# Antibody Fv replacements against an ArsR family regulator

The target is an ArsR family transcriptional regulator from Chloroflexota. All structures and outcomes here are computed rather than measured, and real binding may differ.

Target sequence: MPIYEYRQVNMRDLIKVFKALSDENRLRILNLLLLRECCVCEVVQVLGISQTRVSRSLSQLYDAGLLDRRSEGLWNIYTLSSHLTDDYRNLIVKAVEQALSNNPIAVNDRKQLAQSKRLCPSAAGIKAAQFNPANSSCS

Starting Fv: VH: QVQLVQSGAEVKKPGASVKVSCKAFGYTFTGYNMHWVRQAPGQGLEWVGWINPKYGVTKYAQKFQGRVTMTRDTSISTAYMELSRLRSDDTAVYYCARAIKPFNFRIIAVWGQGTMVTVSS VL: DIQMTQSPSSVSASVGDRVTIACRASQDIRDKLNWYQQRPGKAPQLLIYAADKLQSGVPSRFSGSGSGTDFTLTINSLQPEDFATYYCQQDFSYPYTFGGGTKLEIK

Predicted complex (target, then binder):
Amino acid sequence: MPIYEYRQVNMRDLIKVFKALSDENRLRILNLLLLRECCVCEVVQVLGISQTRVSRSLSQLYDAGLLDRRSEGLWNIYTLSSHLTDDYRNLIVKAVEQALSNNPIAVNDRKQLAQSKRLCPSAAGIKAAQFNPANSSCS
Amino acid sequence: QVQLVQSGAEVKKPGASVKVSCKAFGYTFTGYNMHWVRQAPGQGLEWVGWINPKYGVTKYAQKFQGRVTMTRDTSISTAYMELSRLRSDDTAVYYCARAIKPFNFRIIAVWGQGTMVTVSS
Amino acid sequence: DIQMTQSPSSVSASVGDRVTIACRASQDIRDKLNWYQQRPGKAPQLLIYAADKLQSGVPSRFSGSGSGTDFTLTINSLQPEDFATYYCQQDFSYPYTFGGGTKLEIK
């Protein structure tokens, strides 16, 4: 593996990363995103906390430079940042993965993600409706 | 010395299945996603999907959903792609290709030599 | 699916020339654009990732630019070994899609 050349890391950015990761729910979210990209609704299904709290947690991880996001139809999709490739944050994420490898909560969360489904938001708030993967639509 | 070595060429009839293997050398197999990309003769490249070999999680292009299965055997550092219900338009060279870095699932950097799959009656 | 349109489909140039290949995405893909070189009979090789980042081992005569929907691969001082087909590819959203390719022929 070639050695990464890191840009100079300022202390405030580094603190922001550690603050973003100093929370059980945000560690659980990062653990899910190690497997694949997720929409907000899939994270809600696994963590079992409110969508508002999930969205805030995802934004905090995003603001720390750990995630990328995009809109895809009705969903906001989050994934690990492609800019981690040449960034010290890659090493921090790897440390979290190793620490959580056999953690009972993290193991169960990975299993629950396999059973999660992308759900359609409702007009009056987030009310689950079954996504129809055959035609990429909500009913 | 990162290298991906694929199984040999295959000739299949329509309706059959094919399973292509990709053995990884020179790196920690479970640390990087493995992509599969195909190229019909004289044509461009088409992404089929990826597998996360540590967790076994897969993502397939919708076009192949229901016909493709990606698996791996971590004990021998080998990824597999199986394509079922073959049609003549599945004739292509199939490449396995490793992601550029751990946790960067998207950027494809290291390619196998390719496996020609020919589907003809 | 995000369509990737390359132009030109082929180009003929002399050694030493500067060659520019364009790639357009059907929607905003930010900087999530990669460039590959495929020599005849060989597997593709990564040249540029994240629109403008040069892959390790790739000569500095290759460069990429652009963001959003319009992207460019530039080869400065074309060499004989640069005879190949070049593909752009987006990794913004699934399925990851490739451009149709640009065949570079050396006069």

HC and LC mark the binder's heavy and light chains, each numbered sequentially rather than by an antibody scheme.

In the starting model, CDR-H3 lays HC F103 and F105 against target L34 and L80, with HC F103 also reaching target V93, K94 and E97. HC I100, K101 and N104 gather around target T85. In CDR-H2, HC Y55 and V57 rest on target L35, and HC K54 forms a salt bridge with target E97. LC K32 and HC R106 pair with target D68, while CDR-L3 covers target R70 and E37. This design is the first reference, and each round builds on the reference then current.

## Round 1: HC K101M, HC P102I, LC F92D

Against the target, the form with HC K101M, HC P102I and LC F92D is predicted to perform worse than the reference. HC M101 adds contact with target L84 and N90, and HC I102 meets target K94, but HC F103 trades target L34 and K94 for L84 and N90. LC D92 keeps its backbone hydrogen bond to target R70 but loses the packing. Either disturbance could be responsible, and the reference stays.

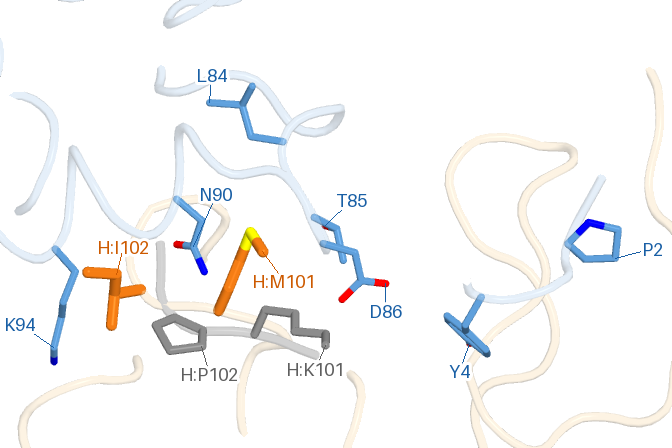
HC K101M and P102I near target L84, T85, N90 and K94, with old side chains gray, new ones orange and target residues blue. Here and below, any dashes link polar atoms that lie close in one sampled model; the text counts only contacts that most of the models share.

## Round 2: LC F92Y

Carrying LC F92Y, the modelled complex appears more stable than the reference. Tyrosine preserves both the packing and the backbone hydrogen bond at target R70. Elsewhere, HC K54 gains packing against target E97, while LC D31, Y49 and S93 lose their hold on target H83, D86 and R70, respectively. A more polar ring may suit the arginine, though the contacts do not clearly explain the gain. LC F92Y is carried forward.

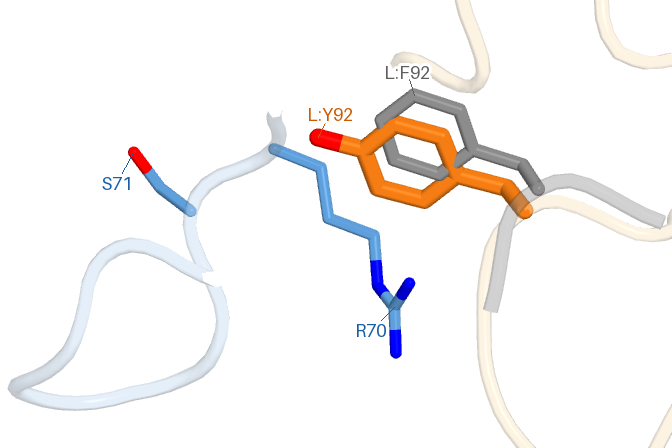
LC F92Y beside target R70 and S71.

## Round 3: HC F105K

With HC F105K, the binder is predicted to bind far worse than the reference. The phenylalanine lies against target L34, L35, R36 and L80, whereas the lysine variant cannot be placed reliably on the target. A positive charge is probably a poor match for a leucine patch bordered by arginine. HC F105 stays.

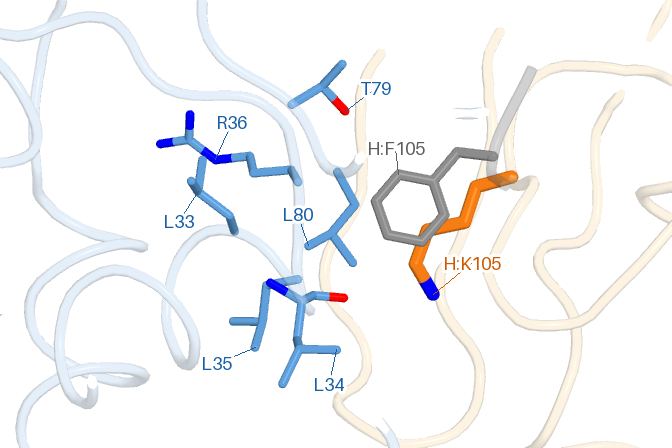
HC F105K with target L34, L35, R36 and L80.

## Round 4: LC S93Y

The LC S93Y variant is expected to bind about the same as the reference. In CDR-L3, serine only grazes target R70 and E72, while tyrosine settles against R70. The added contact brings no evident benefit, and the replacement is not kept.

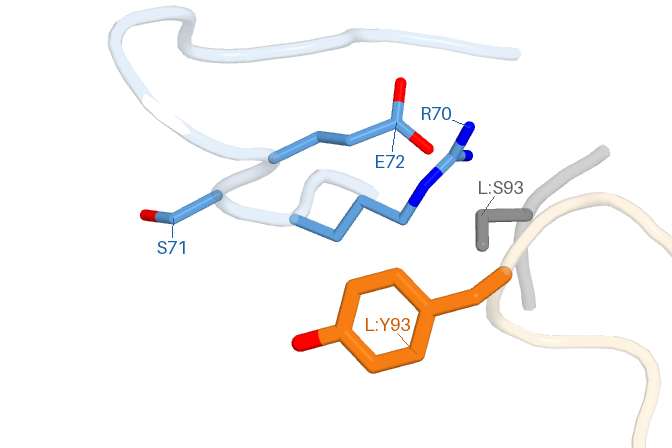
LC S93Y near target R70, S71 and E72.

## Round 5: HC I100Y

The HC I100Y form performs on a par with the reference in the prediction. The larger ring turns a glancing CDR-H3 contact with target T85 into packing, and LC S93 regains target R70. Covering more of this threonine seems to add little, so HC I100 remains.

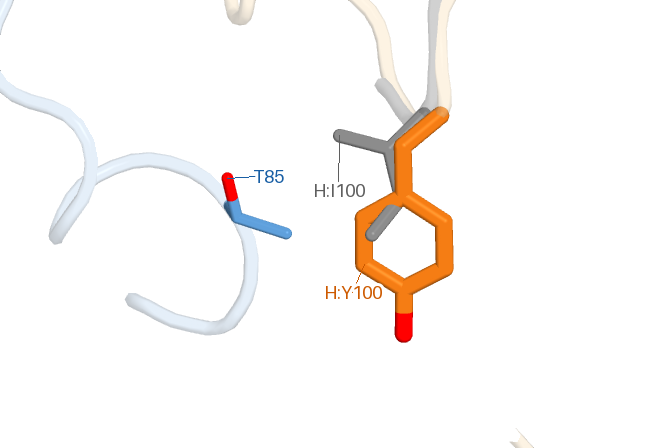
HC I100Y beside target T85.

## Round 6: LC Y96L

Carrying LC Y96L, the computed complex appears more stable than the reference. Neither side chain at this CDR-L3 position makes lasting contact with the target. Elsewhere, LC Y49 recovers its hydrogen bond to target D86 and LC S93 its packing against target R70, while HC R106 loses its salt bridge to target D68. The benefit may be indirect, perhaps through how the loops sit together. LC Y96L joins the reference.

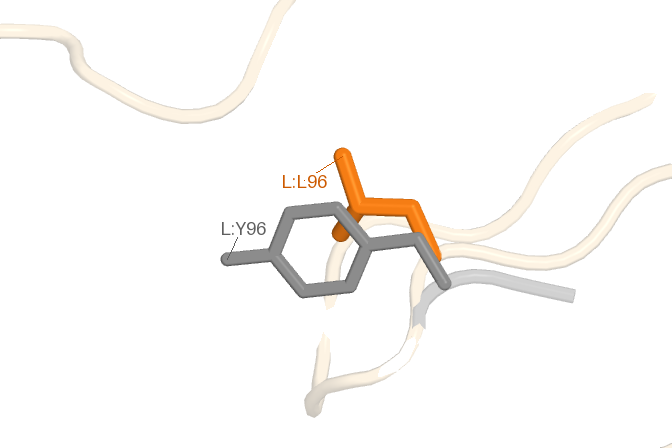
LC Y96L, with no target residue close enough to draw.

## Round 7: HC I100L, HC N104T, LC Y49R

With HC I100L, HC N104T and LC Y49R, the binder is predicted to bind like the reference. HC L100 still only brushes target T85, and HC T104 preserves the hydrogen bond to it. In the framework, LC R49 replaces a hydrogen bond to target D86 with a salt bridge and leans on target T85, while HC W50 loses target R36. The effects may be small or may cancel, and none of the replacements is kept.

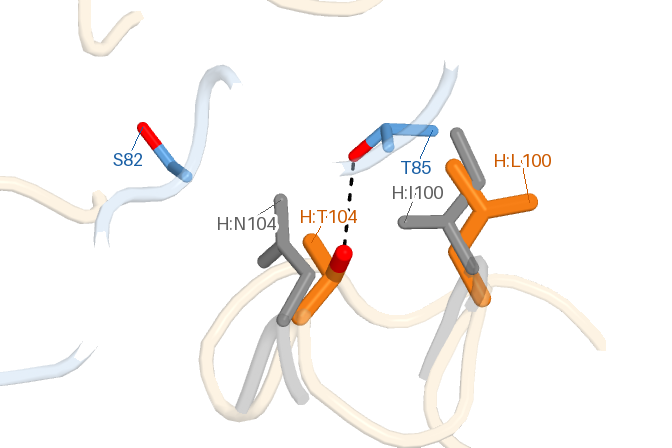
HC N104T and I100L near target S82 and T85.

## Round 8: HC K101A

For the HC K101A variant, the prediction is better binding than the reference. Alanine sits against target T85 just as lysine does, so the contacts offer no explanation. Possibly a methyl group supplies what is needed here without the cost of confining a long, charged side chain. HC K101A is carried forward.

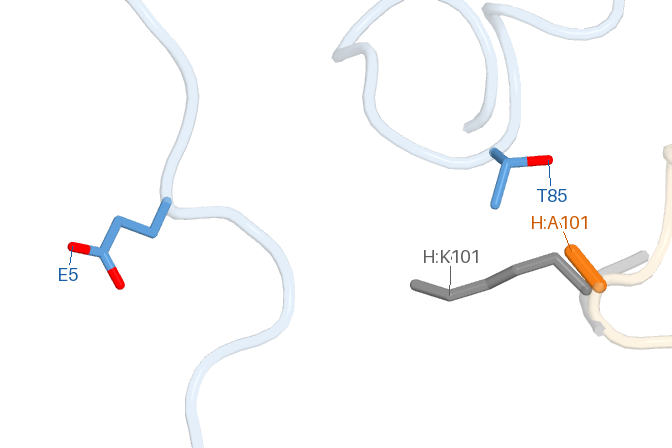
HC K101A with target E5 and T85.

## Round 9: LC Y49K

Against the target, the LC Y49K form is computed to perform level with the reference. The tyrosine's hydrogen bond to target D86 disappears, and lysine finds no stable partner despite its complementary charge. That bond therefore looks dispensable. The reference keeps LC Y49.

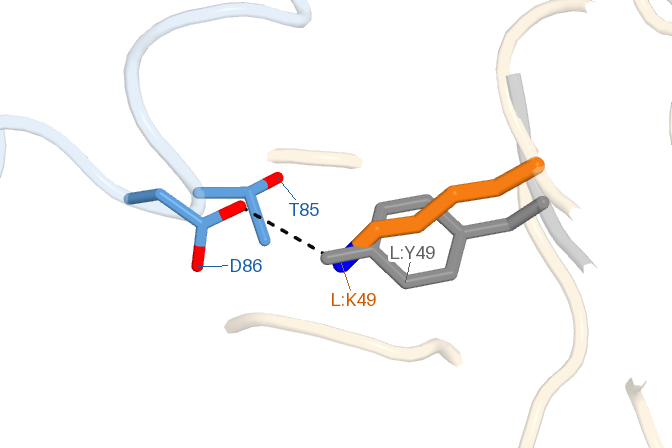
LC Y49K near target T85 and D86.

## Round 10: HC Y55R, LC Y92D, LC S93I

Carrying HC Y55R, LC Y92D and LC S93I, the modelled complex appears far less stable than the reference. No reliable arrangement emerges, so the new contacts are unknown. In the reference, HC Y55 rests on target L35 and R110, LC Y92 lies against target R70, and LC S93 skims target R70 and E72. Removing both rings and putting arginine near target R110 are plausible causes that this round cannot separate. The set is dropped.

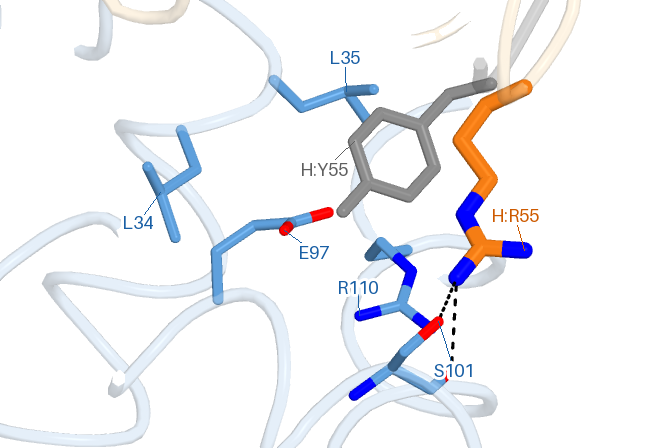
HC Y55R with target L34, L35, E97 and R110.

## Round 11: HC G31D, HC G56D, HC A99T

With HC G31D, G56D and A99T, the binder is expected to bind better than the reference. In CDR-H1, where glycine has no lasting contact, HC D31 forms a salt bridge with target K94, although it also approaches the like charge of target E97. HC positions 56 and 99 hold no target contact before or after.

HC I100 and F105 gain packing against target T85 and L35, respectively, and the HC P102 backbone gains a hydrogen bond to target N90. The salt bridge may help, as may a resettled CDR-H3, but no replacement is tested alone. All three enter the reference.

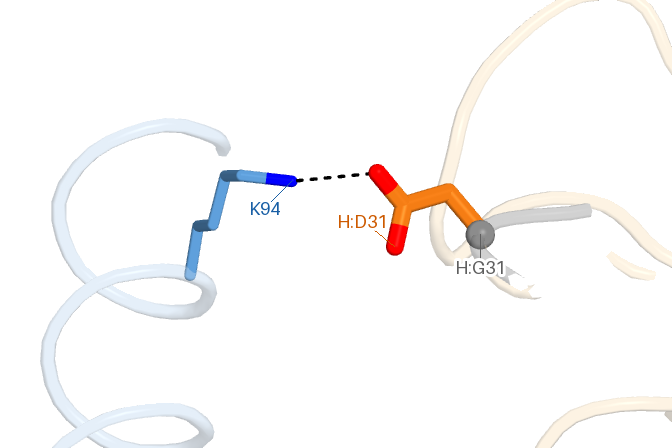
HC G31D beside target K94.

## Round 12: LC R30K

The LC R30K variant comes out about the same as the reference in predicted binding. Lysine keeps this CDR-L1 position's hydrogen bond to the backbone of target R69, though HC F105 slips off target L35. Either basic side chain seems an adequate donor, and LC R30 stays.

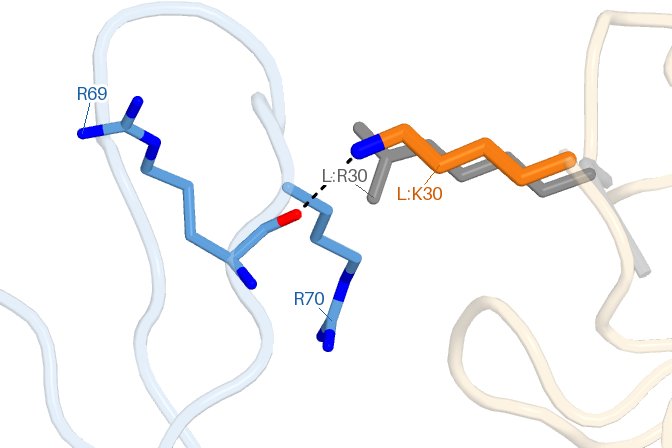
LC R30K near target R69 and R70.

## Round 13: LC D31K, LC Y92V, LC Y94L

The form with LC D31K, Y92V and Y94L is predicted to perform worse than the reference. LC K31 loses the hydrogen bond to target H83, LC V92 scarcely reaches target R70, and LC L94 gives up target E37. LC R30 also releases target R69, and HC F105 loses target L35. The smaller CDR-L3 side chains may lack the reach of the rings, though the charge reversal could matter too. The reference is unchanged.

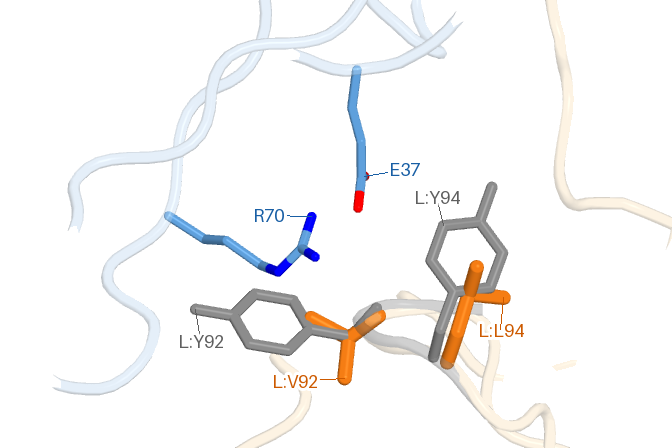
LC Y94L and Y92V with target E37 and R70.

## Round 14: HC D31S, HC F103M, LC Y92Q

Carrying HC D31S, HC F103M and LC Y92Q, the computed complex appears far less stable than the reference. HC S31 gives up the salt bridge to target K94. HC M103 retains target L34, L80, V93 and K94 but loses N90 and E97. LC Q92 still lies against target R70 and adds a backbone hydrogen bond, while HC P102 and LC R30 lose theirs to target N90 and R69. The contacts suggest the heavy-chain replacements as the cause, without isolating either. None is kept.

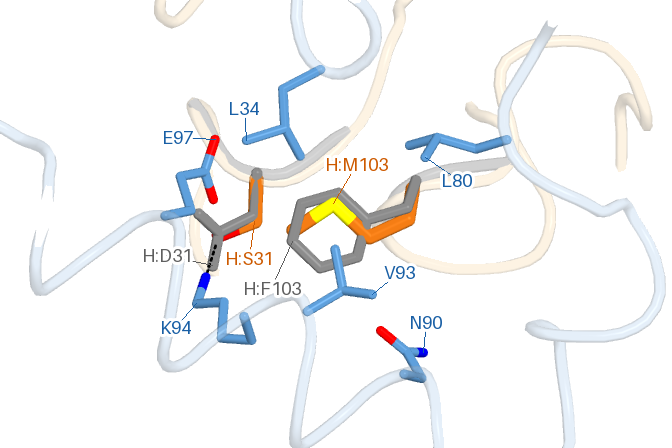
HC F103M and D31S among target L34, L80, N90, V93, K94 and E97.

## Round 15: HC F103P

For the HC F103P variant, predicted binding is far worse than the reference. Proline touches target L80, L84 and N90 but abandons L34, V93, K94 and E97. HC A101 and N104 also let go of target T85. Proline probably both underfills the site and constrains the CDR-H3 backbone. HC F103 stays.

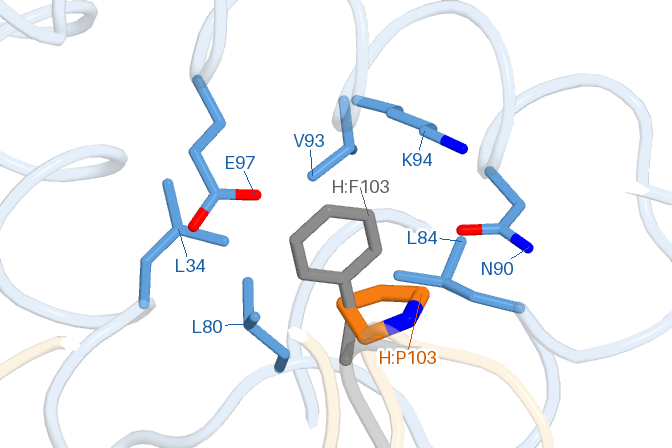
HC F103P among target L34, L80, L84, N90, V93, K94 and E97.

## The resulting design

The best design is the reference set in round 11, predicted to bind far better than the start. It carries HC G31D, G56D, A99T and K101A with LC F92Y and Y96L.

Final Fv: VH: QVQLVQSGAEVKKPGASVKVSCKAFGYTFTDYNMHWVRQAPGQGLEWVGWINPKYDVTKYAQKFQGRVTMTRDTSISTAYMELSRLRSDDTAVYYCARTIAPFNFRIIAVWGQGTMVTVSS VL: DIQMTQSPSSVSASVGDRVTIACRASQDIRDKLNWYQQRPGKAPQLLIYAADKLQSGVPSRFSGSGSGTDFTLTINSLQPEDFATYYCQQDYSYPLTFGGGTKLEIK

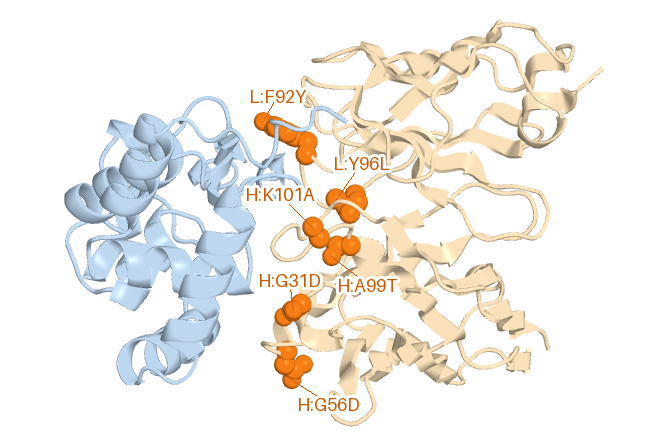
The whole final complex, with the target pale blue, the binder pale orange and side chains that differ from the start as orange spheres.

## What this target wants from a binder

The predictions favor phenylalanines at HC 103 and 105, covering the hydrophobic surface around target L34 and L80. Tyrosines surround this core: HC Y55 on target L35 and R110, LC Y92 on target R70, and LC Y94 on target E37. Of these tyrosines, only LC Y92 is supported by a single replacement.

They also favor a small alanine over lysine at HC 101, and leucine over tyrosine at LC 96, away from direct contact. The best model pairs HC D31 with target K94, HC K54 with target E97 and LC K32 with target D68, though HC D31 shows its benefit only alongside HC D56 and T99.

Extra bulk at HC 100 or LC 93 and the basic replacements at LC 30 or 49 make little predicted difference. The clearest things to avoid are lysine at HC 105 and proline at HC 103, followed by combinations that strip aromatic rings from HC 55, HC 103, LC 92 or LC 94.